# A nanobody against an Iodobacter chemoreceptor zinc-binding domain

The surface covered by this nanobody combined helices, neighbouring loops and the C-terminal tail of its target, a chemoreceptor zinc-binding domain-containing protein from Iodobacter. It offered a mixture of greasy side chains and polar groups. All structures were computed, and the consequences of each mutation were deduced from those models rather than measured.

Target sequence: MGIFSYFFGKEKSKIDTYEPWELGLDLDAAINAHQNWKNRLELYLSENSTENLDPDIISCDDKCDLGKWIYSDKTSSIRSTEQYKTLLAAHKKFHYSAGNVVILSRLGKKEQANSAFENEYKLISEKVVFILDSMKRHTSF

Starting nanobody: QVQLVESGGGLVQAEGSLRLSCLVSGDVRRIRAVGWYRQAPGKQREFVARIIRDFFINYADSVRGRFTISKDNSKKTLYLQMGSLQPEDTAVYYCRLDSEGSYWGQGTQVTVSS

Residues are numbered sequentially along each chain, not by an antibody convention. Every mutation was in the nanobody, and each variant was compared with the parent sequence, the best design up to that point. Mutations were carried forward only when they improved on it.

## 1. Phe55→Val

Phe55→Val was predicted to be severely damaging. In the parent sequence, this CDR2 ring lay against the target's helical residues Gln83, Ile131, Ser134 and Met135. The variant had no reliable binding pose. Valine is also hydrophobic, but was probably too short to span that patch.

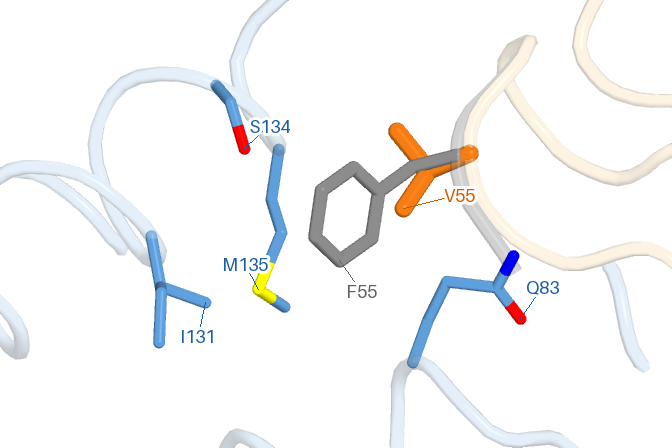
Phe55→Val beside target Gln83, Ile131, Ser134 and Met135, with the old side chain gray, the new one orange and target residues blue. The close-ups each come from a single predicted structure, whose polar contacts are dashed; the text counts only contacts that most of the models share.

## 2. Asp54→Gln + Phe55→Glu

The model predicted Asp54→Gln + Phe55→Glu to be highly damaging. Asp54, also in CDR2, had rested on target Thr139, and no convincing complex remained. Placing a carboxylate against the target's Ile131 and Met135 would be costly, although the two mutations could not be judged separately.

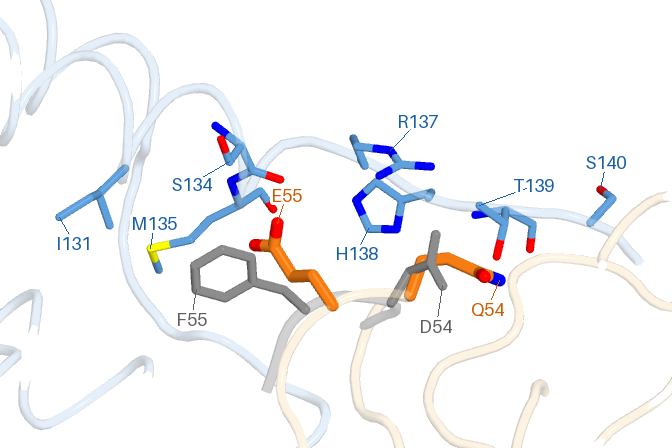
Asp54→Gln + Phe55→Glu laid onto the earlier pose, near target Ile131, Met135 and Thr139.

## 3. Arg50→Ser

A heavily damaging effect was predicted for Arg50→Ser. This CDR2 arginine had only grazed target Tyr18, yet the variant's placement became uncertain. So faint a contact did not explain the loss.

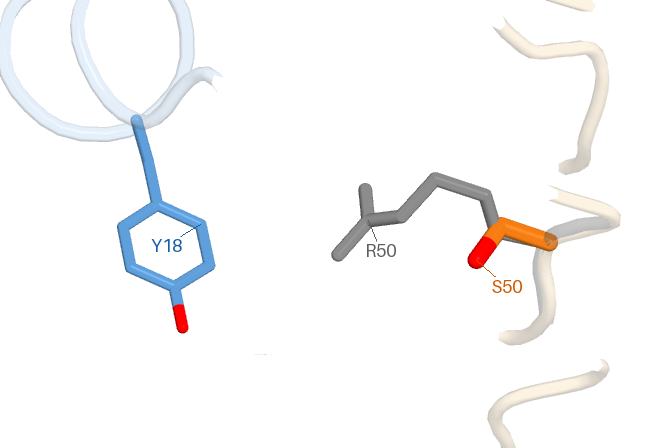
Arg50→Ser laid onto the earlier pose, beside target Tyr18.

## 4. Arg53→Gly + Asp54→Glu

Together, Arg53→Gly + Asp54→Glu were predicted to be damaging. Arg53 in CDR2 had leaned on target Leu23 and hydrogen-bonded to His138, while Asp54 met Thr139. No dependable pose emerged. Glycine removes a side chain and loosens the backbone, but the longer acid at position 54 may also have contributed.

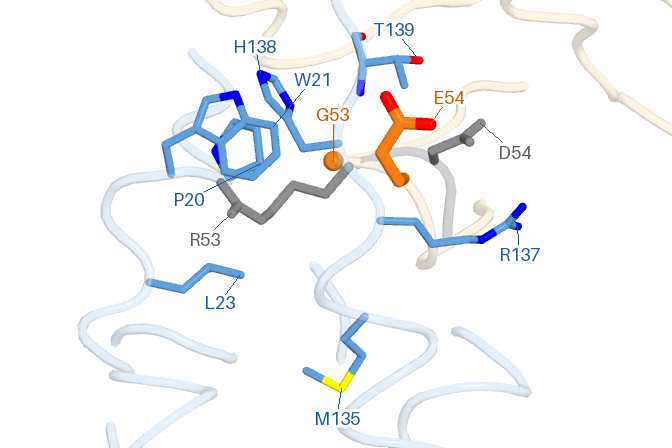
Arg53→Gly + Asp54→Glu near target Leu23, His138 and Thr139.

## 5. Asn58→Glu

Asn58→Glu was predicted to be tolerated, with no real gain, and was not retained. The CDR2 asparagine had hydrogen-bonded to target Ser80 and the backbone of Ser77, and lay against Thr81. Glutamate merely brushed Ser77 and Thr81. New contacts elsewhere, from binder Ala33 to target Trp21 and binder Arg50 to target Pro20, may have offset the lost bonds.

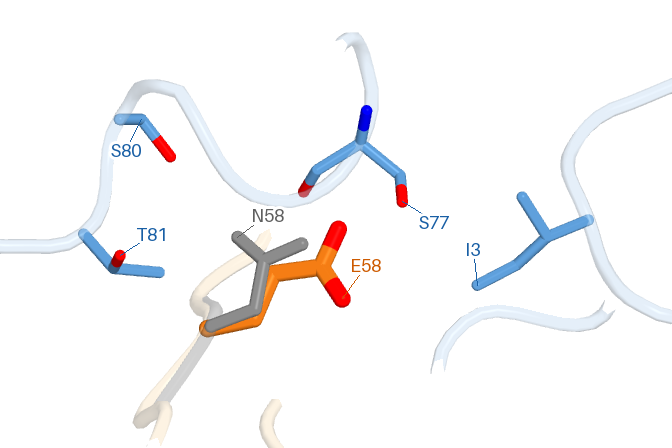
Asn58→Glu beside target Ser77, Ser80 and Thr81.

## 6. Ile52→Val

Although it removed just one carbon, Ile52→Val was predicted to be plainly damaging. Ile52 in CDR2 had made only glancing contact with target Ile78, but the variant lacked a well-defined pose. The larger residue may have supported the loop's shape, which the contacts alone could not establish.

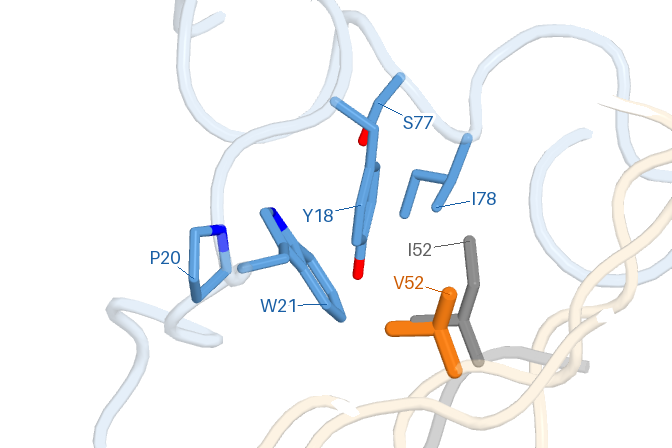
Ile52→Val near target Pro20, Trp21 and Ile78.

## 7. Arg29→Asn

The prediction for Arg29→Asn was that it would be tolerated, leaving the parent sequence in place. This CDR1 arginine had skimmed target Ser140, and asparagine made no lasting contact. The position appeared to be peripheral.

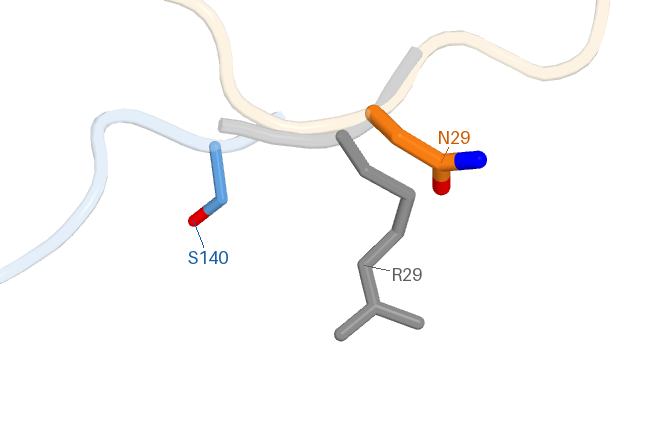
Arg29→Asn beside target Ser140.

## 8. Phe55→Arg + Phe56→Trp

Phe55→Arg + Phe56→Trp proved severely damaging in the prediction. Next to Phe55, the CDR2 ring of Phe56 had nestled against target Ile78, Gln83, Tyr84 and Met135. The variant could not be placed with confidence. Arginine brought charge to a largely nonpolar patch and tryptophan added bulk, so either could have upset the fit.

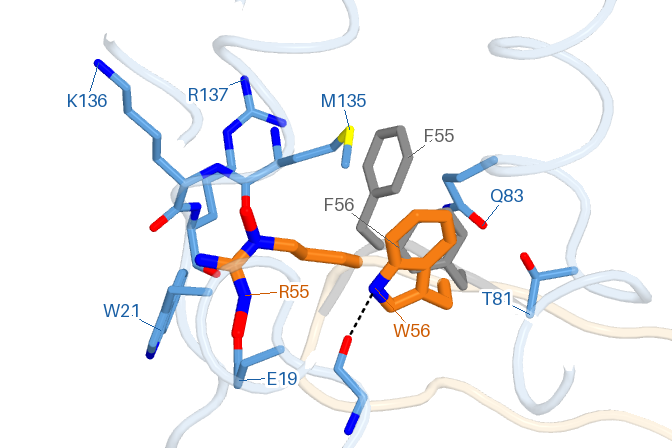
Phe55→Arg + Phe56→Trp near target Thr81, Gln83 and Met135.

## 9. Arg50→Lys

Arg50→Lys was predicted to be strongly damaging. As with serine, the light touch on target Tyr18 gave way to an uncertain pose. Lysine preserved the positive charge, which suggested that arginine's reach or its flat, hydrogen-bonding guanidinium group mattered, perhaps within the nanobody itself.

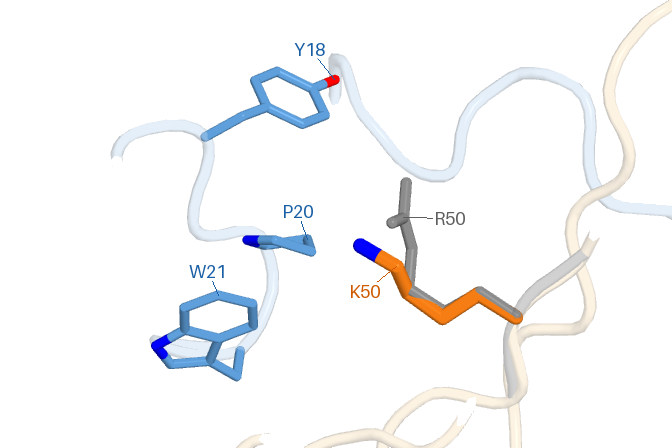
Arg50→Lys laid onto the earlier pose, near target Tyr18, Pro20 and Trp21.

## 10. Arg53→Asp

Reversing a charge with Arg53→Asp was predicted to be damaging. No trustworthy pose replaced the one in which arginine met target Leu23 and His138. Aspartate, short and acidic, was presumably ill suited to reaching across these residues.

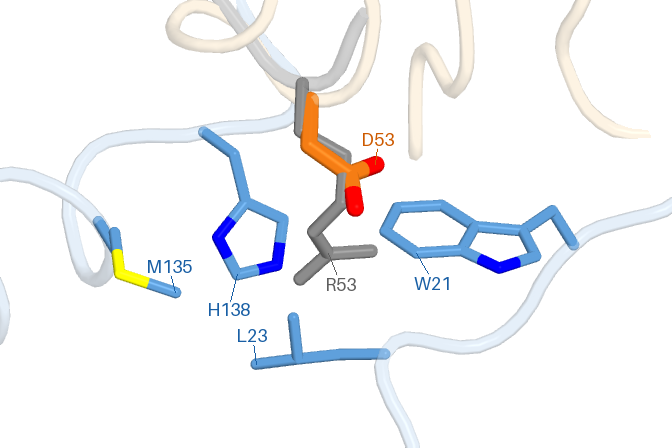
Arg53→Asp near target Trp21, Leu23 and His138.

## 11. Phe55→Thr

For Phe55→Thr, the predicted effect was very damaging. The model found no secure arrangement once the ring had left target Gln83, Ile131, Ser134 and Met135. Threonine is about the size of valine and more polar, so the result again pointed to a need for a broad hydrophobic face.

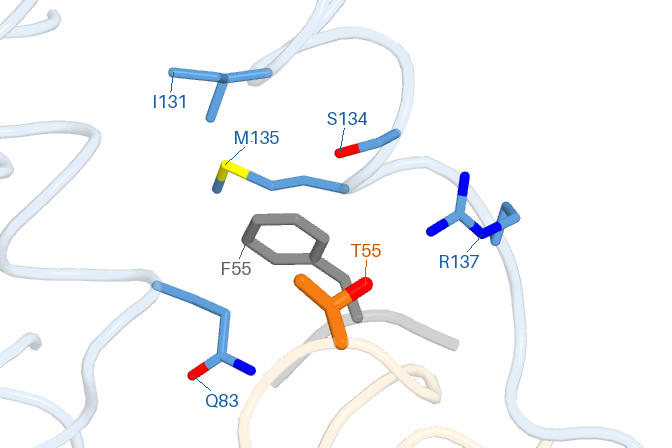
Phe55→Thr beside target Gln83, Ile131, Ser134 and Met135.

## 12. Ile31→Val + Ile57→Arg

The pair Ile31→Val + Ile57→Arg was predicted to be severely damaging. Ile31 in CDR1 had lain against target Ser140 and Phe141, and Ile57 in CDR2 had formed a backbone hydrogen bond with target Gln83. The pose became unreliable. Either trimmed packing at the tail or a new charge beside Phe56 might have been responsible.

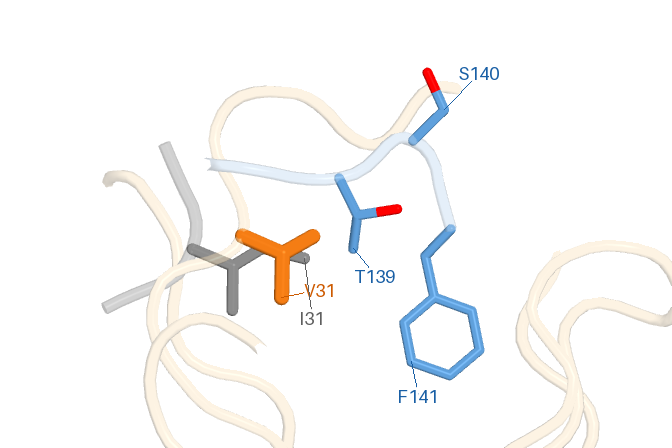
Ile31→Val beside target Thr139, Ser140 and Phe141.

## 13. Arg32→Trp + Ile57→Phe

Arg32→Trp + Ile57→Phe was predicted to be advantageous, and the variant became the parent sequence. Arg32 in CDR1 had scarcely reached target Trp21 and Glu22, whereas tryptophan settled against Tyr18, Pro20 and Trp21, a ring-rich stretch suited to an indole. Phe57 kept the backbone hydrogen bond to target Gln83.

The pose shifted, and binder Asp54 gained packing and a backbone hydrogen bond with target Arg137. The new aromatic contacts offered a plausible explanation, but neither mutation was tested alone.

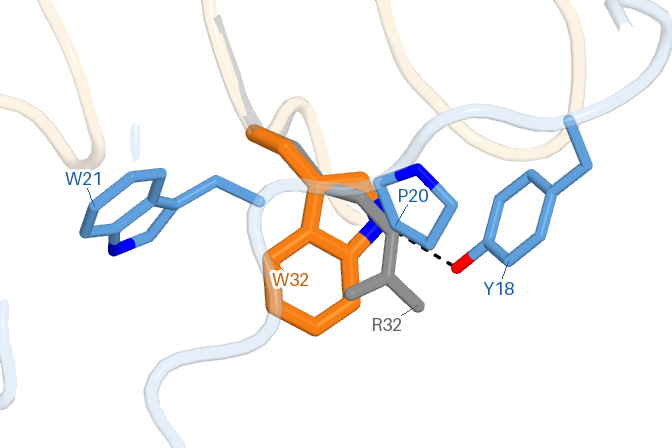
Arg32→Trp beside target Tyr18, Pro20 and Trp21, with the old binder laid onto the new pose.

## 14. Arg53→Leu

In this new background, Arg53→Leu was predicted to be highly damaging. Arginine now lay along target Trp21 and Leu23, and leucine retained only Leu23. The nanobody moved, and its Asp54 lost both interactions with target Arg137. Hydrophobicity without sufficient reach was apparently inadequate.

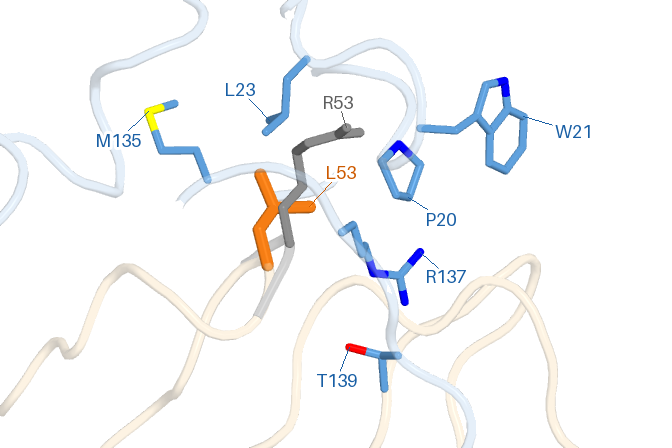
Arg53→Leu near target Trp21, Leu23 and Arg137.

## 15. Arg53→Trp

An advantageous effect was predicted for Arg53→Trp, which was carried forward. Where arginine had met target Trp21 and Leu23, tryptophan contacted Glu22, Leu23, Ile78 and His138, with a backbone hydrogen bond to His138. Like arginine, and unlike glycine, aspartate or leucine, it is long and ends in a flat hydrogen-bond donor; its broader face probably filled the site better.

The pose shifted again. Binder Asp54 and Asn73 gained hydrogen bonds to target Thr139, the former to its backbone. Asp54 gave up target Arg137, so that contact was evidently dispensable, and binder Ile31 lost its packing on Thr139.

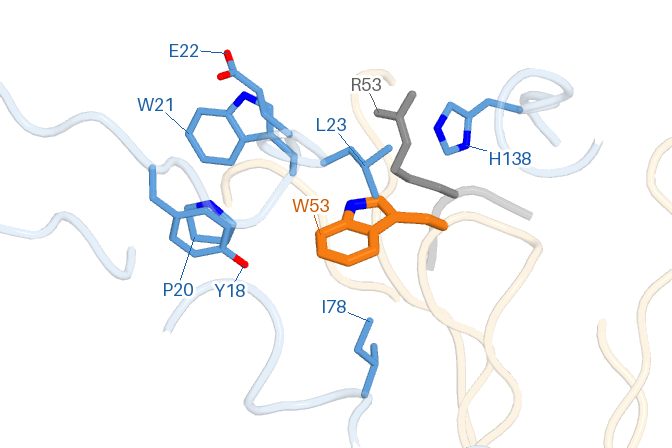
Arg53→Trp among target Glu22, Leu23, Ile78 and His138.

## 16. Asn58→Glu

Tried again, Asn58→Glu was predicted to be advantageous and joined the parent sequence. Asparagine had hydrogen-bonded to target Ser80 and rested on Thr81, while glutamate only skirted Ser77, Ser80 and Thr81. Elsewhere, binder Trp53 exchanged target Glu22 for Lys74, and Leu97 in CDR3 reached target Phe141. The local contacts did not explain the gain, which may have been indirect and dependent on the mutations acquired since variant 5.

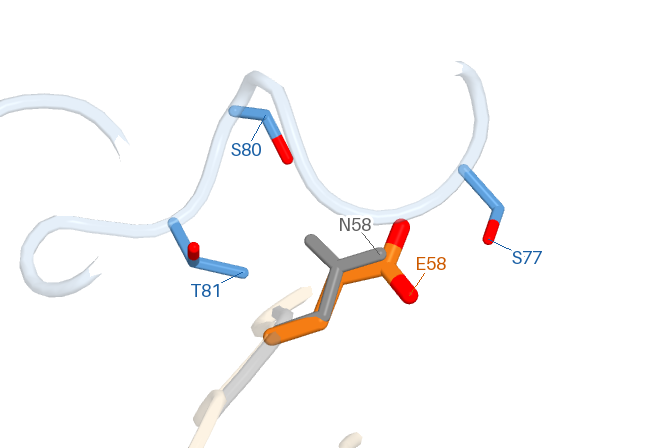
Asn58→Glu next to target Ser77, Ser80 and Thr81.

## 17. Ile31→Val

On its own, Ile31→Val was predicted to be tolerated, and the parent sequence was kept. Valine packed against target Phe141 as isoleucine had. This cast suspicion on Ile57→Arg in variant 12, although the background and pose had since changed.

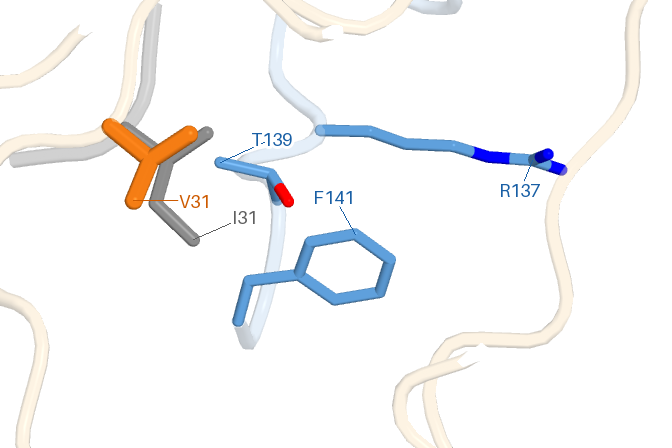
Ile31→Val near target Arg137, Thr139 and Phe141.

## What the predictions favored

The best design was variant 16, carrying Arg32→Trp + Arg53→Trp + Ile57→Phe + Asn58→Glu. It was predicted to be far better than the starting nanobody, with a confidently modelled interface.

Final sequence: QVQLVESGGGLVQAEGSLRLSCLVSGDVRRIWAVGWYRQAPGKQREFVARIIWDFFFEYADSVRGRFTISKDNSKKTLYLQMGSLQPEDTAVYYCRLDSEGSYWGQGTQVTVSS

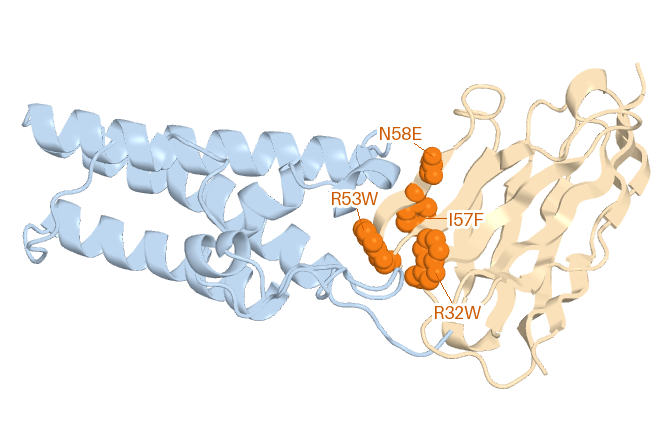
The final complex, with the target pale blue, the binder pale orange and side chains that differ from the start as orange spheres.

The predictions favored an aromatic CDR2 against the target's helices. Binder Phe55 covered Gln83, Ile131, Ser134 and Met135, while Phe56, never mutated alone, met Trp69, Ile78, Thr81, Gln83, Tyr84 and Met135. Phe57 packed on Gln83 and bonded to it through the backbone.

Large, flat side chains also suited the target's N-terminal loop. Binder Trp53 bridged Leu23 to Lys74 and Ile78 and, in the final model, hydrogen-bonded to the backbone of Pro20. Trp32, introduced together with Phe57, lay on Pro20 and Trp21. At the other end of the target, Phe141 was surrounded by binder Val24, Ile31, Val34, Lys71, Lys76 and Leu97, with either isoleucine or valine serving at position 31. Glutamate was preferred at binder position 58 only in the later background.

The models argued against small or charged residues at binder position 55, shorter side chains at 53 and, less certainly, arginine at 57. They also favored leaving Arg50 and Ile52 intact, since even conservative replacements were predicted to be damaging despite the sparse contacts these residues had made.